# Designing a minibinder for an LPP20 family lipoprotein

Target, an LPP20 family lipoprotein from Burkholderiales (possibly a single domain): MSTLRILSLGAAACLMAACASNKPAASPWPAWVLQPDAGGGVAAAECVESSGNPSLDRTQAAAAARVTLARNLEVNIQASDELLSSKTGAQSSQTFRSSAKLLSEKALTNTRVTRVEEVAVGKGKWLCAEVTLDSAGTRSLVKDAVAATHTTASADVEEMLLQQFRKRSVPSQVSQKNVQ

Starting binder, 76 residues: MEEILRALESEDPSPEAYREAERLIAESPLSSRELSQLMFEAVRAYDRHAQAGDPEGKRSLSRILRALERKLERRQ

The site is largely helical. One target stretch supplies Leu56, Thr59, Gln60, Ala63, Ala64, Arg66, Val67, Ala70, Arg71 and Glu74; another supplies Lys101, Ser104, Glu105, Leu108 and Thr109, with Val113 on a strand. The binder approaches with helices 3 and 4.

All structures and binding outcomes here are computed, not measured. Each trial makes substitutions in the incumbent, the best binder so far, and is compared with it.

## Helices 3 and 4 against the target

Problem 1. Binder Phe40, in helix 3, rests on target Lys101, Ser104 and Glu105; binder Leu72, in helix 4, meets target Thr109. Would Phe40Leu + Leu72Ile be worth keeping for predicted binding?

Solution. Yes, predicted binding improves, and this becomes the incumbent. Both positions keep their partners, Leu40 also reaches target Leu108, and binder Tyr46 gains a hydrogen bond to target Gln60. Leucine may fit more snugly than the ring, but neither substitution is tested alone.

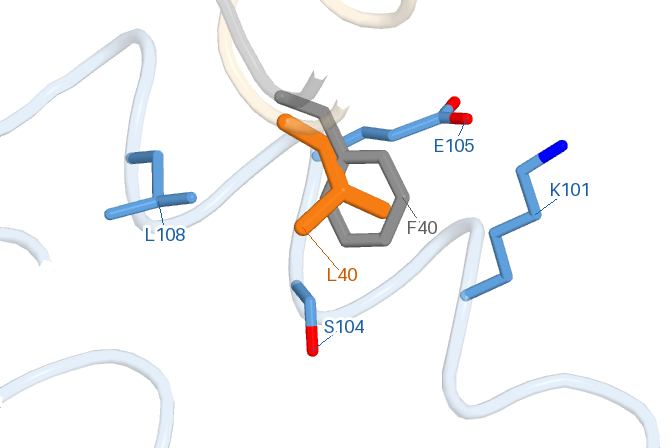
Phe40Leu beside target Lys101, Ser104, Glu105 and Leu108, with the old side chain gray, the new one orange and target residues blue. These views use one predicted model apiece and draw its polar contacts as dashes; the discussion ignores those that don't recur across predictions.

Problem 2. Binder Ser62, in helix 4, lies against target Thr59 and Gln60. Does Ser62Thr retain less predicted affinity than the incumbent?

Solution. Yes, it is predicted to retain less. Thr62 adds contact with target Leu56, but binder Arg59 loses that residue and Tyr46 loses its new hydrogen bond. The extra methyl group probably crowds a close fit.

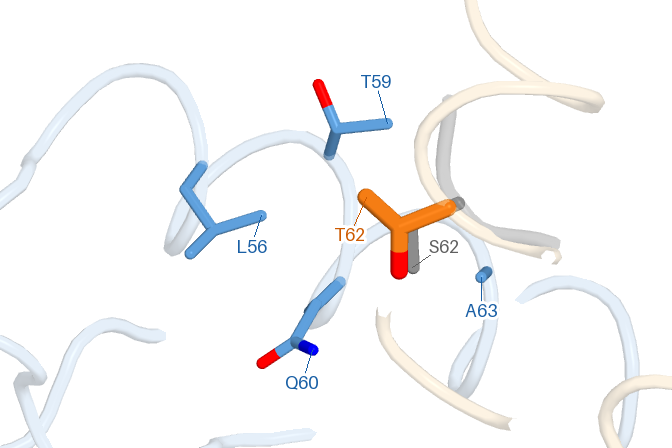
Ser62Thr with target Leu56, Thr59, Gln60 and Ala63.

Problem 3. Binder Ala42, in helix 3, has no lasting target contact; binder Arg59, in helix 4, touches target Leu56. Does predicted binding get worse or better with Ala42Gly + Arg59Glu?

Solution. Better, the models suggest, and this pair is carried forward. Gly42 makes no steady contact, Glu59 still touches Leu56, and binder Arg66 now meets target Thr59. Less positive charge may suit this arginine-bearing target helix, though the glycine could also contribute.

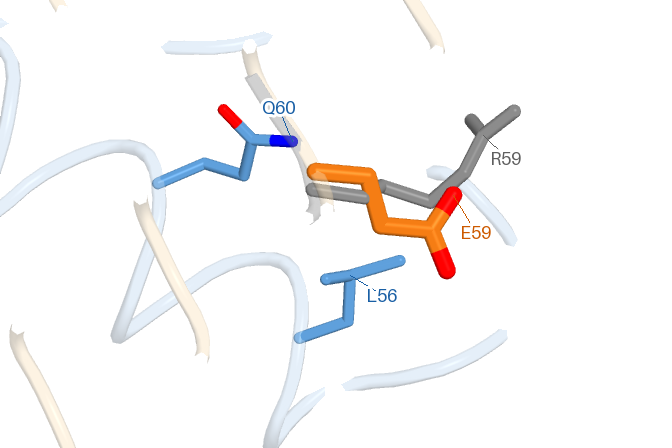
Arg59Glu near target Leu56 and Gln60.

Problem 4. Binder Tyr18, in helix 2, has no steady target partner, while Leu40 touches target Lys101, Ser104, Glu105 and Leu108. Does Tyr18Leu + Leu40Ile weaken or strengthen the modelled association?

Solution. It weakens it in the model, so the incumbent stays. Leu18 also lacks a partner, and Ile40 keeps only Glu105. Isoleucine branches close to the backbone and may cover this patch poorly, although the pairing leaves the cause uncertain.

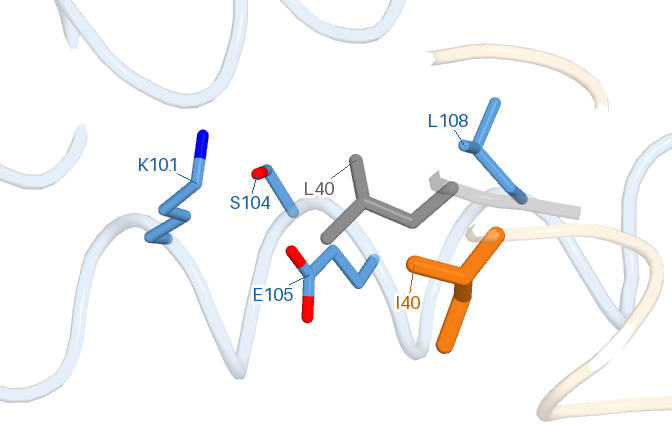
Leu40Ile with target Lys101, Ser104, Glu105 and Leu108.

## The margins of the interface

Problem 5. Binder Arg33, in helix 3, makes no persistent target contact. How does Arg33Lys compare with the incumbent in predicted affinity?

Solution. The predictions match closely, and the incumbent stands. Lysine preserves the charge and likewise finds no partner.

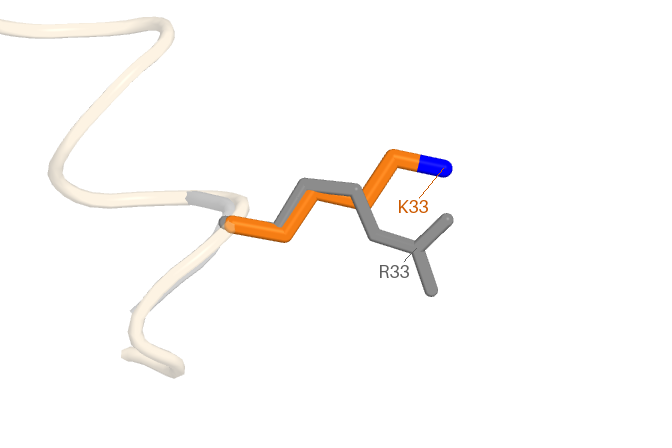
Arg33Lys, with no target residue near enough to draw.

Problem 6. Like Arg33, binder Glu73 in helix 4 has no regular contact with the target. Is Arg33Lys + Glu73Asp predicted to bind more strongly?

Solution. No, it is predicted to be equivalent and is set aside. Neither new residue engages the target, and both conserve charge, which plausibly explains the tolerance.

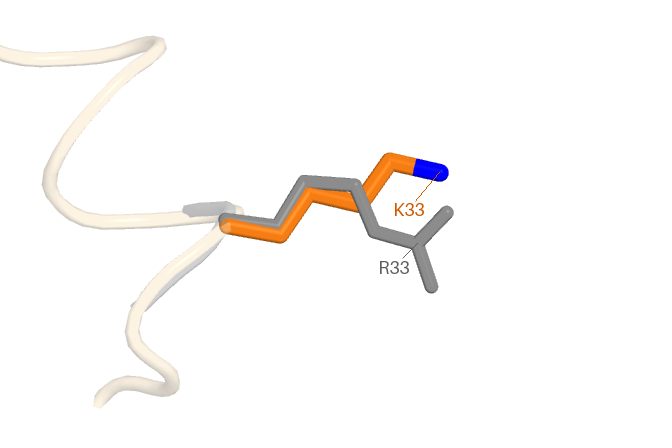
Arg33Lys, one of this trial's substitutions, with no target residue within drawing range.

## Along helix 3 and its neighbors

Problem 7. Binder Ser36 touches target Glu105 and hydrogen-bonds to Thr109. Binder Asp47 rests on target Val67 and forms a salt bridge with Arg71. Would Ser36Asn + Asp47Ala be worth adopting for predicted binding?

Solution. Not especially; predicted binding barely changes, and the incumbent remains. Asn36 keeps the hydrogen bond, while Ala47 keeps Val67 but loses the salt bridge. Binder Met39 gains target Thr109, and binder Arg66 leaves target Thr59. The bridge appears dispensable, unless other gains offset its loss.

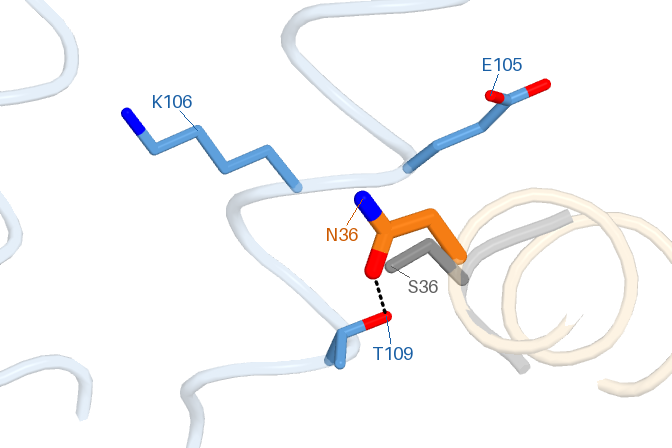
Ser36Asn near target Glu105, Lys106 and Thr109.

Problem 8. Binder Met39 lies against target Arg66, and binder Lys58, in helix 4, grazes target Gln60. Does Met39Glu + Lys58Asn retain less predicted affinity?

Solution. Yes, far less is predicted, and the pair is dropped. No reliable binding arrangement emerges, so new contacts cannot be described. Partly burying a charge in methionine's place could be costly even beside an arginine, but Lys58Asn may be responsible too.

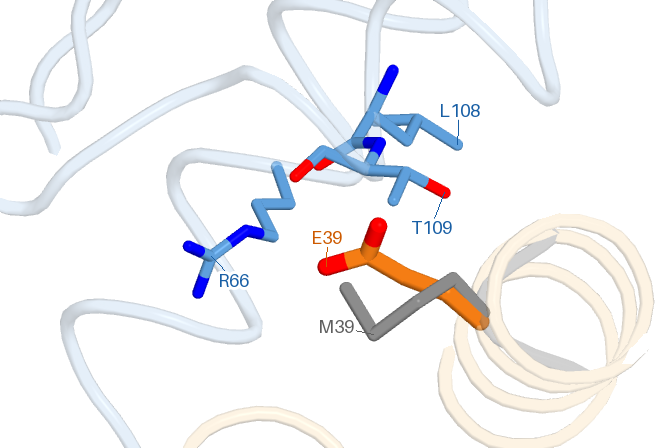
Met39Glu, overlaid on the earlier design's pose, with target Arg66, Leu108 and Thr109.

Problem 9. Binder Asp47 touches target Val67 and pairs with Arg71, while binder Lys58 only brushes target Gln60. Does predicted binding get worse or better with Asp47Gln + Lys58Arg?

Solution. Much worse, by prediction; the incumbent holds. Gln47 touches Val67 and Arg71 without a salt bridge, Arg58 still skims Gln60, and binder Tyr46 gains target Val67. Since the Ala47 variant tolerates losing that bridge, these contacts do not explain so large a decline.

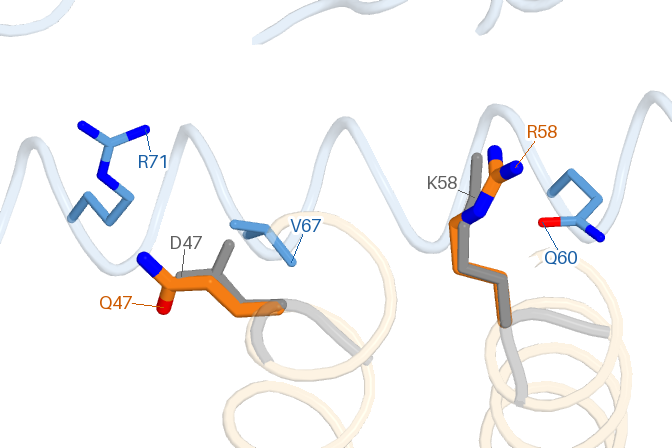
Asp47Gln + Lys58Arg with target Gln60, Val67 and Arg71.

Problem 10. Binder Ser36 meets target Glu105 and Thr109; binder Glu69, in helix 4, forms salt bridges with target Arg58 and Arg66. Does Ser36Lys + Glu69Leu weaken or strengthen the modelled association?

Solution. It greatly weakens the modelled association and is discarded. The binder shifts: Lys36 forms a salt bridge with target Glu74, hydrogen-bonds to Ser104 and touches Glu105 and Leu108. Leu69 trades its bridges for packing against target Thr59, Ala63 and Arg66. Binder residues 32, 33 and 35 gain contacts, but Leu40 loses target Lys101, Ser104 and Glu105. The new arrangement apparently fits less well, and either substitution could drive it.

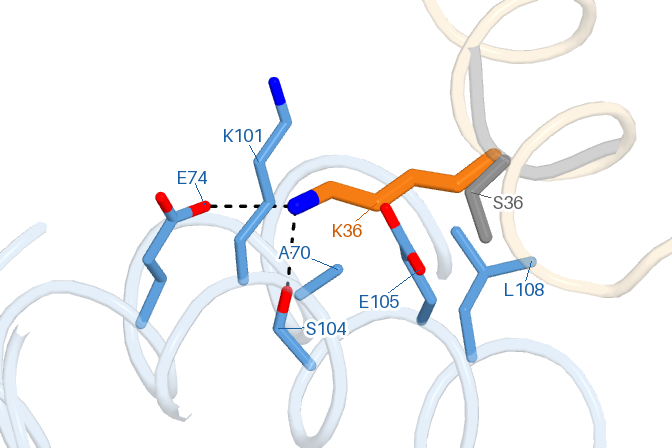
Ser36Lys, with the old binder overlaid on the new pose, among target Glu74, Ser104, Glu105 and Leu108.

Problem 11. Binder Tyr18, in helix 2, has no lasting contact with the target. How does Tyr18Leu alone compare with the incumbent in predicted affinity?

Solution. It outperforms the incumbent in the prediction and replaces it. Leu18 has no steady contact either, but binder Arg44 gains a salt bridge with target Glu74. The effect is presumably indirect, perhaps through the binder's own helix packing. This result also points to Leu40Ile as the harmful substitution in trial 4.

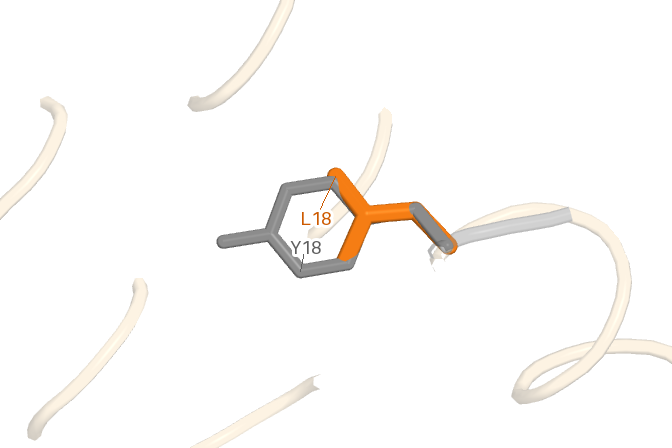
Tyr18Leu, with no target residue close enough to show.

Problem 12. Binder Leu40 covers target Lys101, Ser104, Glu105 and Leu108; binder Arg63, in helix 4, grazes target Thr59. Is Leu40Tyr + Arg63Leu predicted to bind more strongly?

Solution. No, the prediction is equivalent, so the incumbent stays. Tyr40 keeps all those partners except Leu108, which binder Met39 picks up. Leu63 lightly touches target Leu56 and Thr59, and binder Arg44 loses its bridge. Position 40 seems able to accommodate a ring, at least in this pairing.

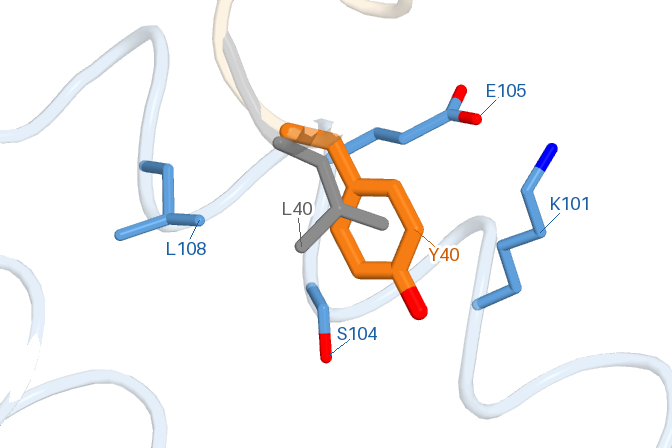
Leu40Tyr with target Lys101, Ser104, Glu105 and Leu108.

Problem 13. Binder Val43 nestles among target Arg66, Val67 and Leu108. One turn along, binder Asp47 meets target Val67 and Arg71. Would Val43Ile + Asp47Tyr be worth keeping for predicted binding?

Solution. No, predicted binding declines sharply, and the pair is rejected. The model cannot place the binder with confidence. Enlarging both side chains may overfill the space around target Val67, though their separate effects are unknown.

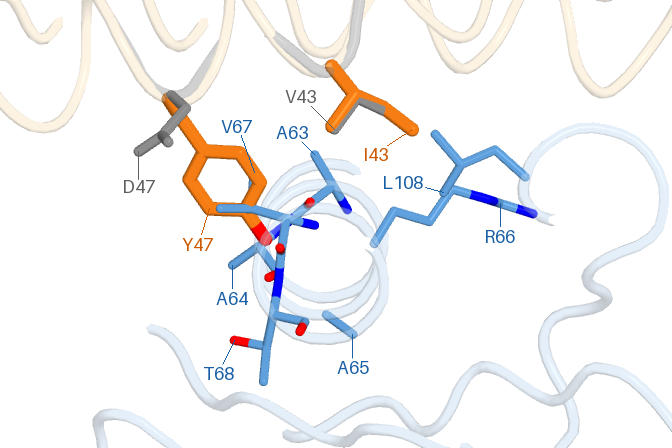
Val43Ile + Asp47Tyr, overlaid on the earlier design's pose, with target Arg66, Val67 and Leu108 among the surrounding residues.

## Around target Thr109 and Arg66

Problem 14. Binder Ser36 touches target Glu105 and hydrogen-bonds to Thr109. Does Ser36Ala retain less predicted affinity?

Solution. No, it is predicted to retain about the same, leaving the incumbent in place. Ala36 keeps Glu105 but has no hydroxyl for the hydrogen bond, which therefore seems to contribute little.

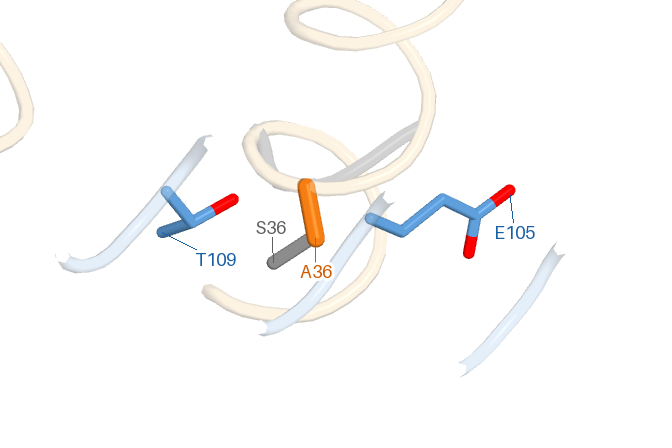
Ser36Ala beside target Glu105 and Thr109.

Problem 15. Binder Glu69 forms a salt bridge with target Arg66. Does predicted binding get worse or better with Glu69Met?

Solution. Most likely neither, and the incumbent is retained. Met69 lies against target Arg66, binder Met39 moves from that residue to target Leu108, and binder Arg66 hydrogen-bonds to target Ser55. Packing along the arginine may compensate for the lost charge pair.

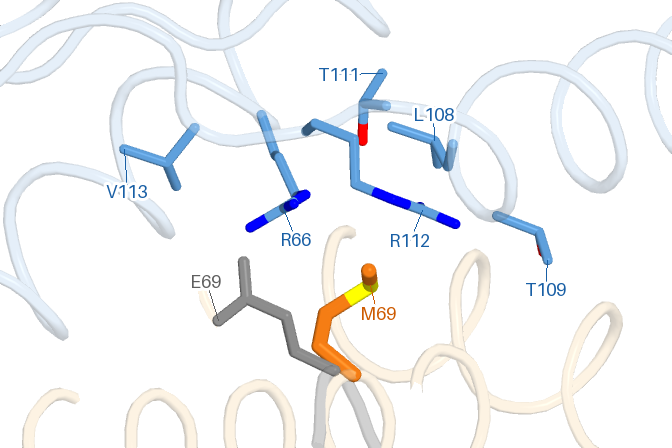
Glu69Met with target Arg66, Leu108, Thr109 and Val113.

Problem 16. The incumbent's Glu69 still pairs with target Arg66. Does Glu69Ala weaken or strengthen the modelled association?

Solution. It weakens it severely in the model, with no dependable placement of the binder, and is not kept. Because methionine is tolerated, lost charge alone is an unlikely explanation. Alanine is probably too short to offer either a salt bridge or comparable packing.

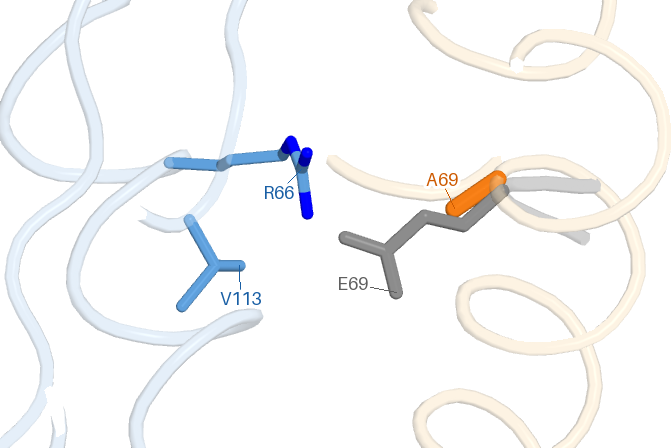
Glu69Ala, overlaid on the earlier design's pose, with target Arg66 and Val113.

## The whole interface

The best design comes from trial 11 and carries Tyr18Leu + Phe40Leu + Ala42Gly + Arg59Glu + Leu72Ile. Its interface is confidently modelled, and it is predicted to bind far better than the starting design.

Its sequence: MEEILRALESEDPSPEALREAERLIAESPLSSRELSQLMLEGVRAYDRHAQAGDPEGKESLSRILRALERKIERRQ

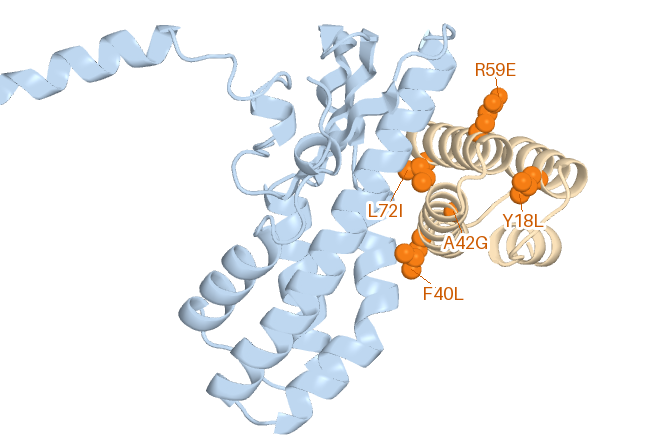
The final complex, with the target pale blue, the binder pale orange and side chains that differ from the start as orange spheres.

The predictions favor a nonpolar core on binder helix 3: Met39 against target Arg66, Leu40 across Lys101, Ser104, Glu105 and Leu108, and compact Val43 beside Val67. Binder Tyr46 covers target Ala63 and Ala64 and hydrogen-bonds to Gln60. Around this core, binder Glu41, Arg44 and Asp47 pair with target Lys101, Glu74 and Arg71, though the latter two bridges appear expendable.

On helix 4, the models favor small Ser62 against target Thr59 and Gln60, and a long, unbranched glutamate or methionine at 69 facing target Arg66. Binder Glu59, Leu65 and Ile72 rest on target Leu56, Ala63 and Thr109, respectively. Away from the site, leucine is preferred to tyrosine at binder position 18, while position 36 accepts serine, alanine or asparagine.

The predictions argue against Thr62, Ala69 and probably Ile40 in the binder. Charge at 39, lysine at 36, leucine at 69, added bulk at 43 or 47, and replacement of Lys58 also warrant caution, although the evidence for each comes only from paired substitutions.